Engineer: The target is a nucleotide pyrophosphohydrolase from Collinsella.

Target sequence: MTRVKLTSVRTFPHVAPNKPQALKVLEEASETVEACKKWLLADGFQKCNAEQVPADWADAEFNDLMDEIADTIQASCNLAAALGVEDLTPYLARCEERNRHRGRYDE

Starting nanobody sequence: QVQLVESGGGLAQAGGSLRLSCAASGRISDDNVMAWFRQPPGKEREFVAAGIGGFGRTYYADSVKGRFTISRDNAKNTVYLQMNSLKPEDTAVYYCAAFELGDNPRNTFTQYWGQGTQVTVSS

Here is the predicted structure of the unmutated complex.
């Protein structure tokens, strides 16, 4: 049973409820996918060659992936702010309840 | 399938330079790790250098750091190892290798290896 800790996210001052704002979410999610592919390659190379390649080989790719995940969260929060939403808590709670109903948590 | 062919090996004097080439018959994309390994006489194969993606990141064994450089030419589908300040200890068969993500659940990675090219450094 795991949780990812997330605190509040400061949003940009100049956001607007428009198509370019929504497209930033897609852009950052796409960059997350590319960063994940690079991390998978680096991590797999190190694990296949652990006797010769240092254990920290993939650290840069891991950090890049975490940065892209954070950017995706930022873009999503900017869109929420553009729509006048300052608190996602009720929506995250509803999301968790829907996933519990769908059996995603092995309870 | 990717086929890798090394060239550029040969005899060099200590302090000299050589450039090895690794030509690929399939694609070399940003989704691969490209690496050089070497096998000195009577010893096990050892890591030399690697680059990931379009070589946004490179890594070198301590014994070659500062002397060897891995690079690529995307137009020629070729990876290079520039070897400067050569030492007799660099004498080995040099192998080019490619590592890419596997496309089936039984293999995480697919590996391709070249046939090797001999480098001999005399004192």
């Amino acid at each position: 049973m795991t949780r990812v800790k997330l605190t509040s996210v400061r949003t940009f001052p100049h956001v607007a409820p428009n198509k370019p704002q929504a497209l930033k979410v897609l852009e950052e999610a796409s960059e997350t996918v590319e960063a994940c592919k690079k991390w998978l390659l680096a991590d797999g190379f190190q694990k296949c060659n652990a006797e010769q390649v240092p254990a920290d080989w993939a650290d840069a790719e891991f950090n890049d992936l975490m940065d892209e995940i954070a950017d995706t969260i930022q873009a999503s929060c900017n869109l929420a702010a553009a729509l006048g939403v300052e608190d996602l808590t009720p929506y995250l709670a509803r999301c968790e309840e829907r996933n519990r109903h769908r059996g995603r948590y092995d309870e | 399938q990717v086929q890798l062919v090394e060239s550029g090996g040969g005899l060099a004097q200590a302090g000299g330079s050589l450039r090895l080439s690794c030509a690929a018959s399939g694609r070399i994309s940003d989704d691969n790790v490209m690496a050089w390994f070497r096998q000195p006489p009577g010893k096990e194969r050892e890591f030399v250098a690697a680059g990931i993606g379009g070589f946004g990141r490179t890594y070198y064994a301590d014994s070659v750091k500062g002397r060897f450089t891995i690079s690529r030419d995307n137009a020629k589908n070729t990876v290079y190892l520039q070897m400067n300040s050569l030492k007799p200890e660099d004498t080995a068969v040099y192998y080019c290798a490619a590592f890419e993500l596997g496309d089936n659940p039984r293999n995480t990675f697919t590996q391709y290896w070249g046939q090797g090219t001999q480098v001999t450094v005399s004192s």

Analyst: All structures and outcomes here are computed predictions of how the chains fit together, not measurements.

Engineer: Numbering straight along each chain, the first mutant has p.Leu101Ile in the nanobody's CDR3. What happens?

Analyst: Predicted binding is weaker, so the parent sequence stays. Leu101 rests against the target's Leu40 and Leu41, whereas the mutant cannot be placed reliably enough to read its contacts. Isoleucine is just as hydrophobic but branches nearer the backbone, so shape may matter here.

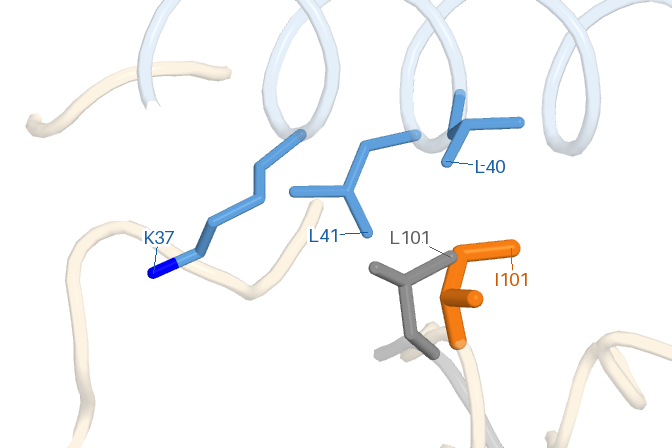
The p.Leu101Ile site beside target Lys37, Leu40 and Leu41, with the old side chain gray, the new one orange and target residues blue. Each close-up shows one of several predicted models, with close polar atoms joined by dashes; the text follows the consensus of the predictions, so the two can differ.

Engineer: What about p.Phe99Leu, also in CDR3?

Analyst: That is predicted to be helpful, and the mutant becomes the parent sequence. Phe99 lies against the target's Phe45, while leucine also meets Gly44 and Cys48. The binder's Phe37 now reaches target Gln52, and its Gln111 hydrogen-bonds to Asn49, although a few other contacts go. A smaller hydrophobic side chain may let its neighbours settle better against the helix.

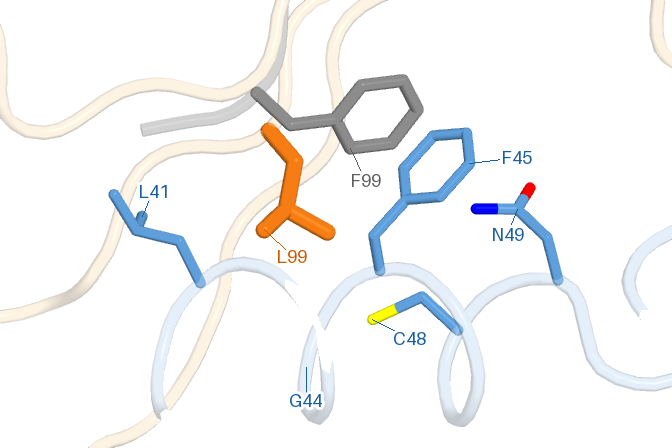
The p.Phe99Leu substitution with target Gly44, Phe45 and Cys48.

Engineer: How do p.Val33Thr and p.Ala35Arg fare together in CDR1?

Analyst: Predicted binding is much weaker. Val33 covers the target's Leu41 and Phe45, and Ala35 also meets Phe45. Threonine only grazes those residues, arginine only brushes Cys48 and Asn49, and the nanobody shifts, with its Phe37 losing Phe45, Asn49 and Gln52. Polarity and bulk probably suit this hydrophobic patch poorly, though their effects cannot be separated. Neither substitution is kept.

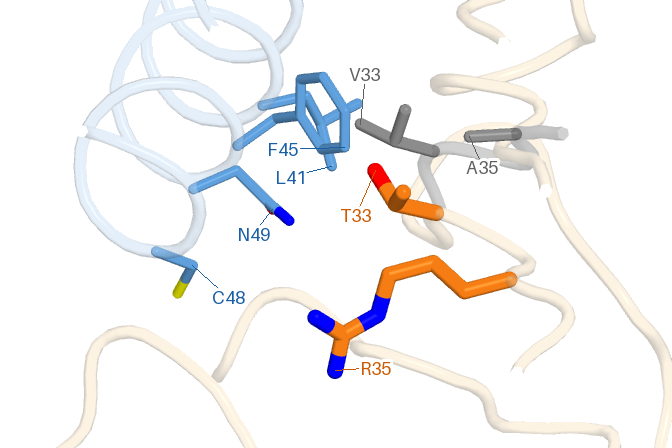
The p.Val33Thr and p.Ala35Arg substitutions with target Leu41, Phe45, Cys48 and Asn49.

Engineer: And p.Asn32Phe in the same loop?

Analyst: It is predicted to be harmless but brings no clear gain, so Asn32 stays. Either side chain just skims the target's Leu41. A hydrophobic ring presumably adds little where it finds so little to cover.

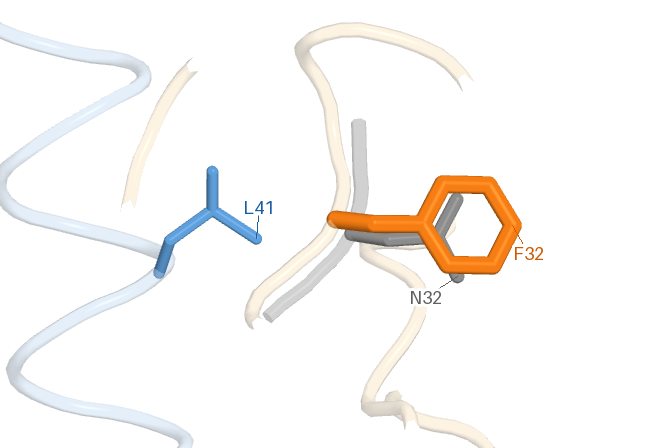
The p.Asn32Phe substitution near target Leu41.

Engineer: Next come p.Gly53Ser in CDR2 and p.Thr110Arg in CDR3.

Analyst: The pair is predicted to be helpful, and both join the parent sequence. Gly53 has no lasting contact, and serine comes lightly against the target's Leu41. Position 110 stays off the target with either residue. Elsewhere, the binder's Ile52 reaches Glu61, and its Asp31 nestles against Lys37 while also nearing the like-charged Glu34. The effect may be indirect, and neither substitution can take the credit alone.

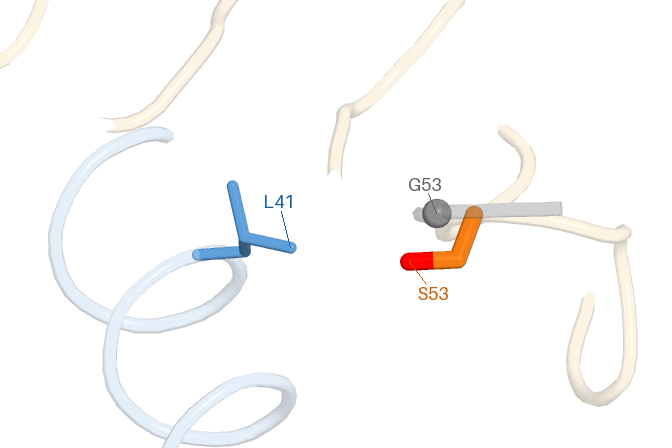
The p.Gly53Ser substitution near target Leu41.

Engineer: What does p.Asn104Asp do in CDR3?

Analyst: Predicted binding is essentially unchanged, and the parent sequence stands. Neither residue engages the target, so the added negative charge has no evident partner to attract or repel.

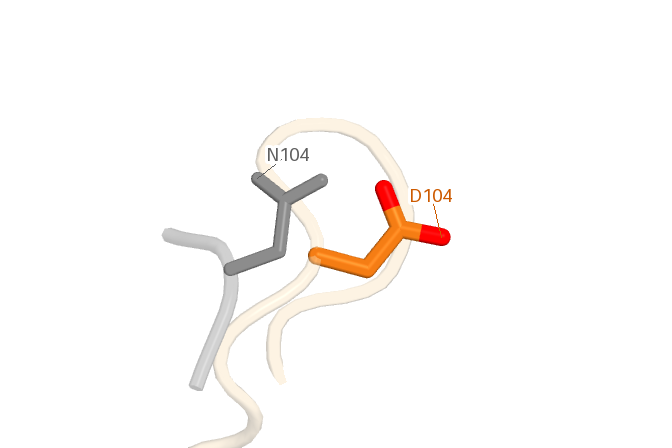
The p.Asn104Asp substitution, with no target residue close enough to draw.

Engineer: Then p.Tyr59Leu, in CDR2?

Analyst: This one is predicted to be harmful and is dropped. Tyr59 leans on the target's Trp57 and hydrogen-bonds to Glu61. Leucine keeps Trp57 and adds Val53, but cannot make the hydrogen bond. The binder's Arg57 gains contacts with Trp57, while its Ala50 loses that residue. I infer that this spot favors a ring carrying a polar group over a purely hydrophobic side chain.

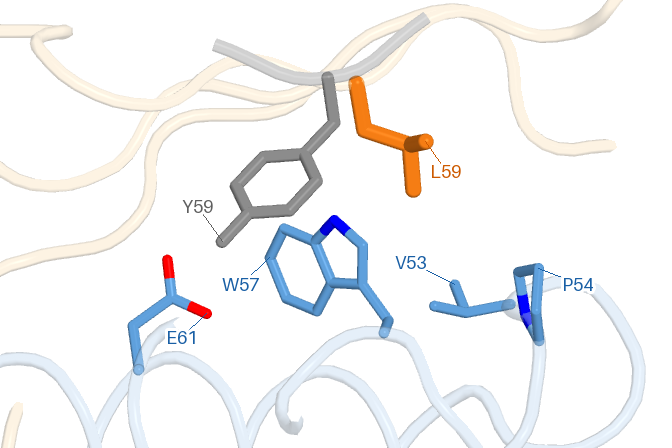
The p.Tyr59Leu substitution with target Val53, Trp57 and Glu61.

Engineer: Suppose p.Tyr59Phe is paired with p.Asp31Gly in CDR1.

Analyst: Predicted binding becomes far weaker, and neither is retained. Phenylalanine contacts the target's Pro54 and Trp57 but lacks the hydroxyl for Glu61. Glycine escapes the like charge of Glu34, yet gives up the salt bridge to Lys37 and merely brushes Leu41. The binder's Arg57 also loses its salt bridge to Asp64. These polar losses plausibly add up, though each substitution's share is unknown.

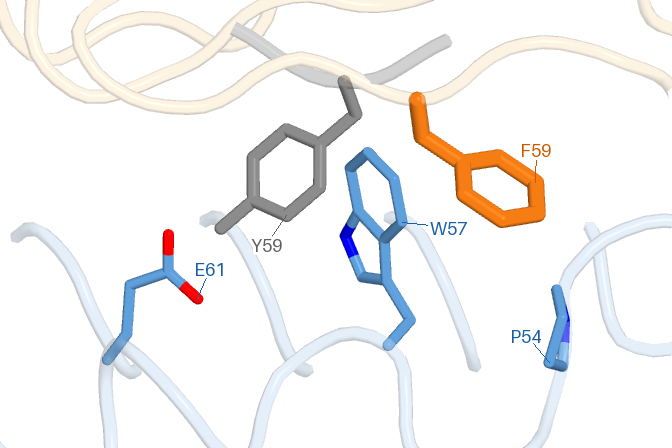
The p.Tyr59Phe substitution with target Pro54, Trp57 and Glu61.

Engineer: How about p.Asp31Leu with p.Val33Glu, both in CDR1?

Analyst: They are predicted to be very harmful, so the parent sequence remains. No dependable arrangement of the complex emerges, leaving only the old contacts to reason from. Leucine cannot replace Asp31's salt bridge to the target's Lys37, and glutamate would put a charge where Val33 meets Leu41 and Phe45. Either could be costly.

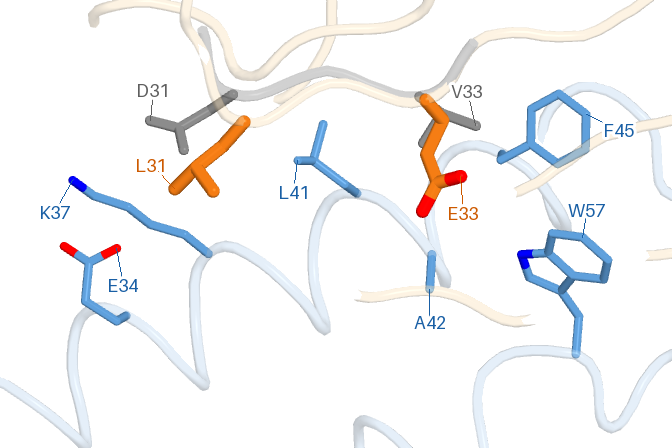
The p.Asp31Leu and p.Val33Glu substitutions with target Glu34, Lys37, Leu41 and Phe45.

Engineer: The next mutant combines p.Tyr59Asn in CDR2 and p.Leu99Trp in CDR3.

Analyst: Its predicted binding is much weaker, and it is set aside. Asparagine still touches the target's Trp57 but makes no hydrogen bond to Glu61, perhaps being too short. Tryptophan meets Phe45 and Cys48 just as leucine does, yet the binder's Phe47 loses Phe45 and its Ile52 loses Leu41. The large ring may hold its neighbours away, although the change at 59 could also be responsible.

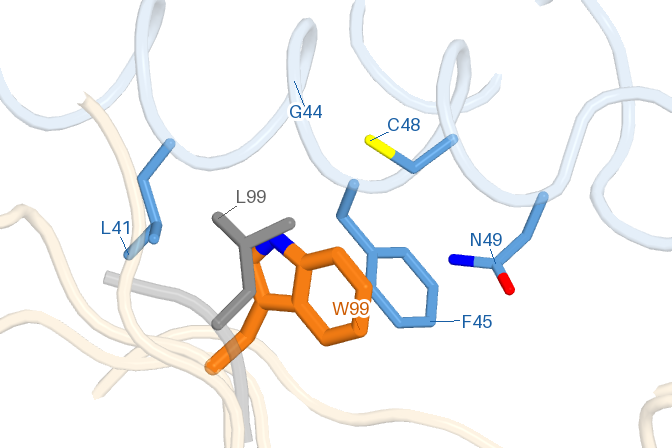
The p.Leu99Trp substitution with target Leu41, Phe45 and Cys48.

Engineer: What if the reversion p.Leu99Phe is combined with p.Asn104Asp?

Analyst: That is predicted to be harmful, so Leu99 and Asn104 stay. Phenylalanine keeps the target's Phe45 but loses Cys48. The binder's Phe109 picks up Leu41 and Phe45, while its Phe37 loses Gln52 and its Ile52 loses Lys38 and Leu41. Asp104 again makes no contact and is neutral by itself, which points to position 99 as the likely cause.

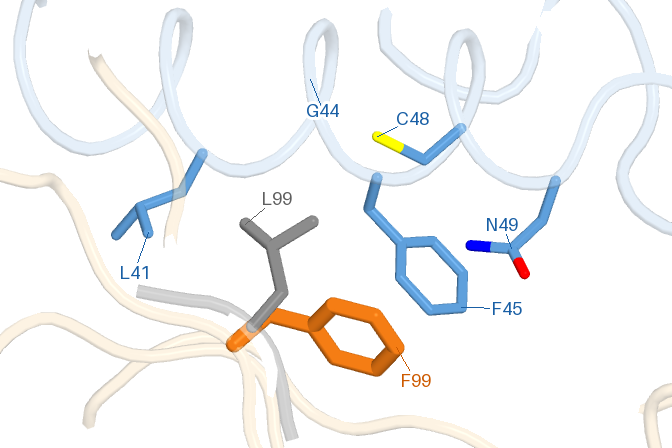
The p.Leu99Phe substitution with target Phe45 and Cys48.

Engineer: What comes of p.Val33Ile in CDR1 with p.Ala50Ile in CDR2?

Analyst: Far weaker predicted binding, and both are discarded. Each isoleucine keeps its predecessor's target partners: Leu41 and Phe45 for position 33, Phe45 and Trp57 for position 50. However, the binder's Phe47 loses Phe45 and its Ile52 loses Lys38 and Leu41, even as its Phe55 reaches Lys38. Extra volume at one or both sites probably crowds an already snug fit.

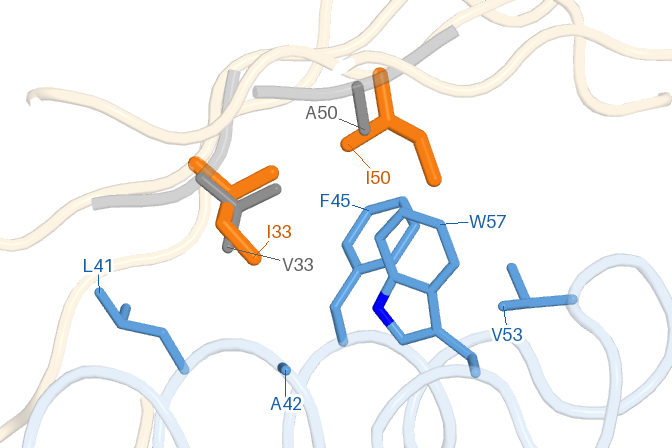
The p.Val33Ile and p.Ala50Ile substitutions with target Leu41, Phe45 and Trp57.

Engineer: And p.Asp31Leu together with p.Leu99Phe?

Analyst: The combination is predicted to be very harmful and is not carried forward. Leu31 lies along the target's Lys37, Lys38 and Leu41, without aspartate's salt bridge. Phe99 touches Leu41 and Gly44 as well as Phe45 and Cys48, but the binder's Phe37 loses Phe45, Asn49 and Gln52. More contact at the substituted sites apparently does not make up for a lost charge pair and disturbed neighbours.

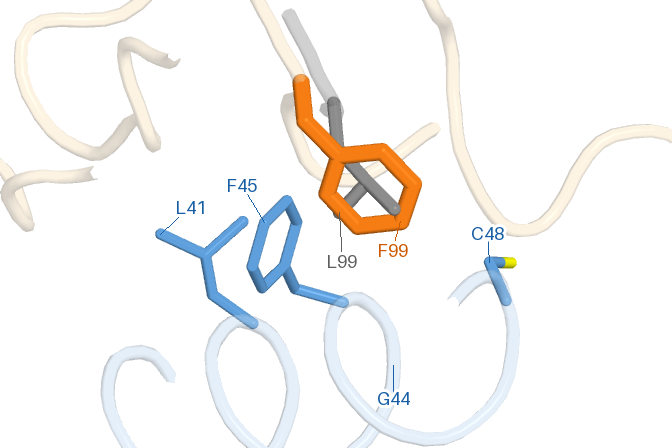
The p.Leu99Phe substitution with target Leu41, Gly44, Phe45 and Cys48.

Engineer: Now p.Phe55Ser in CDR2 and p.Thr108Pro in CDR3.

Analyst: Predicted binding is stronger, making this the new parent sequence. Phe55 has no consistent contact, and serine only just reaches the target's Lys38. Next door, though, the backbone of the binder's Gly54 now hydrogen-bonds to Lys38, and its Leu99 gains Gly44. Position 108 stays clear of the target before and after. Serine may let CDR2 approach more closely, or proline may steady CDR3; the pair does not tell us which.

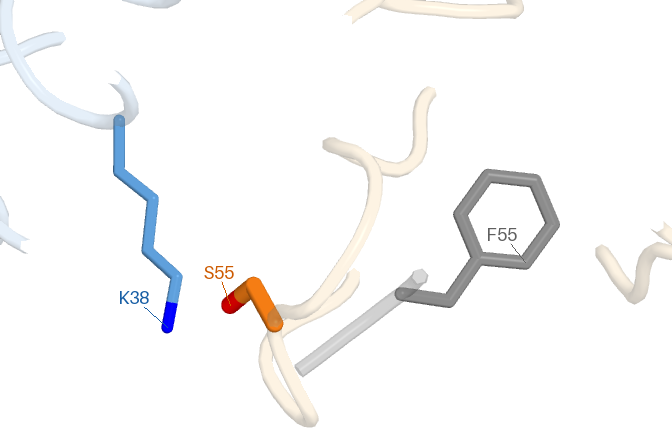
The p.Phe55Ser substitution near target Lys38, with the old binder laid onto the new pose.

Engineer: How does CDR3 take p.Arg106Tyr with p.Phe109Leu?

Analyst: Together they are predicted to be harmful, and the parent sequence is kept. Neither residue at 106 engages the target. Phe109 spans the target's Gly44 and Cys48, whereas leucine holds only Gly44, and the binder's Leu99 loses Gly44. Its Ser55 sits more firmly against Lys38, but that seems not to compensate.

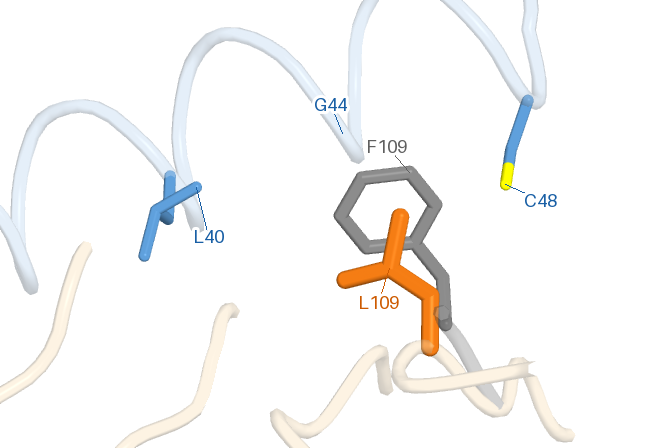
The p.Phe109Leu substitution with target Leu40, Gly44 and Cys48.

Engineer: And p.Phe109Leu alone?

Analyst: Predicted binding is again weaker, so Phe109 stays. The same contacts go, between binder position 109 and target Cys48 and between binder Leu99 and target Gly44. This substitution is therefore enough to do harm without the change at 106. Glycine leaves the helix surface open, and a broad ring may cover it better than leucine can.

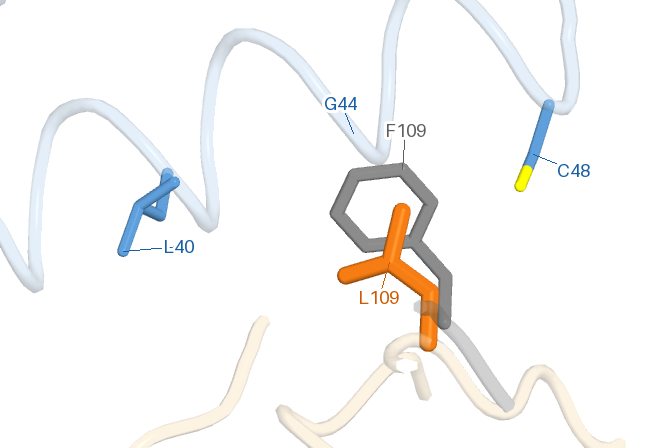
The lone p.Phe109Leu substitution with target Leu40, Gly44 and Cys48.

Engineer: What about p.Asp30Ser in CDR1 with p.Asn107Glu in CDR3?

Analyst: The pair is predicted to be harmless, with no real advantage, and is not adopted. Neither position has a lasting target contact before or after, so removing one negative charge and adding another seems to matter little.

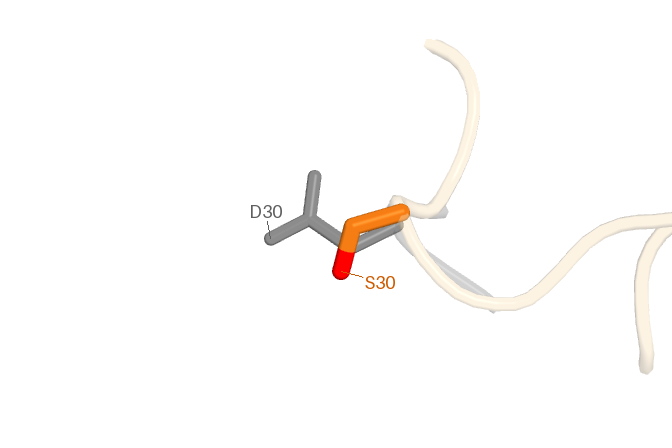
The p.Asp30Ser substitution, with no target residue near enough to show.

Engineer: And p.Asn107Glu by itself?

Analyst: It leaves predicted binding about the same, and Asn107 stays. Like asparagine, glutamate finds no partner on the target, which also suggests that the previous pair is not hiding opposite effects.

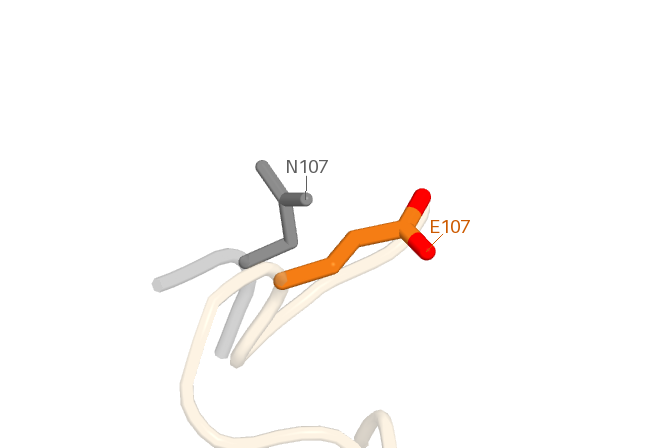
The p.Asn107Glu substitution, with no target residue within drawing range.

Engineer: Which design is best overall?

Analyst: The one carrying p.Gly53Ser, p.Phe55Ser, p.Phe99Leu, p.Thr108Pro and p.Thr110Arg. Its predicted binding is much stronger than the starting design's, though the modelled interface is only moderately certain.

Final sequence: QVQLVESGGGLAQAGGSLRLSCAASGRISDDNVMAWFRQPPGKEREFVAAGISGSGRTYYADSVKGRFTISRDNAKNTVYLQMNSLKPEDTAVYYCAALELGDNPRNPFRQYWGQGTQVTVSS

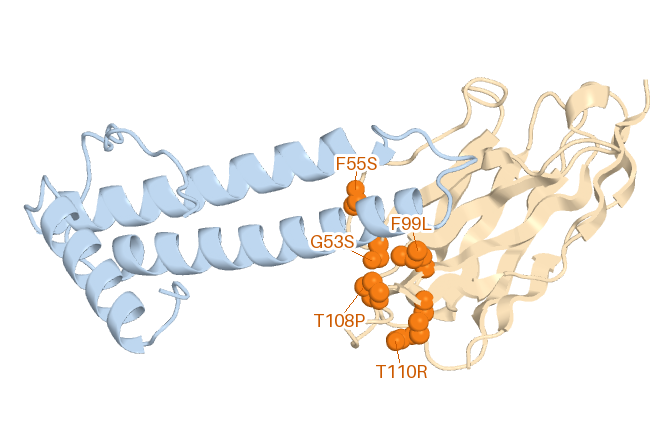
The whole final complex, with the target pale blue, the binder pale orange and side chains that differ from the start as orange spheres.

Engineer: So what does this target want from a binder?

Analyst: The predictions favor a closely fitted hydrophobic surface over the target's helical stretch from Leu40 to Cys48 and over Trp57. On the binder, that means small Val33, Ala35 and Ala50, with framework Phe37 and Phe47 against target Phe45 and Gln52, and Ile52 against Leu41 and Ala42. In CDR3 they favor leucine over an aromatic ring at 99, leucine over isoleucine at 101, and phenylalanine over leucine at 109.

Around that core they favor matched polar groups: binder Asp31 for target Lys37, Tyr59 for Glu61, Arg57 for Glu61 and Asp64, Gln111 for Asn49, and the Gly54 backbone for Lys38. Some of these preferences rest only on modelled contacts or paired substitutions. The predictions argue against adding bulk or charge at the small core positions, and against giving up the salt bridge at 31 or the hydroxyl at 59. The changes tried at binder positions 30, 32, 104 and 107 offer little either way.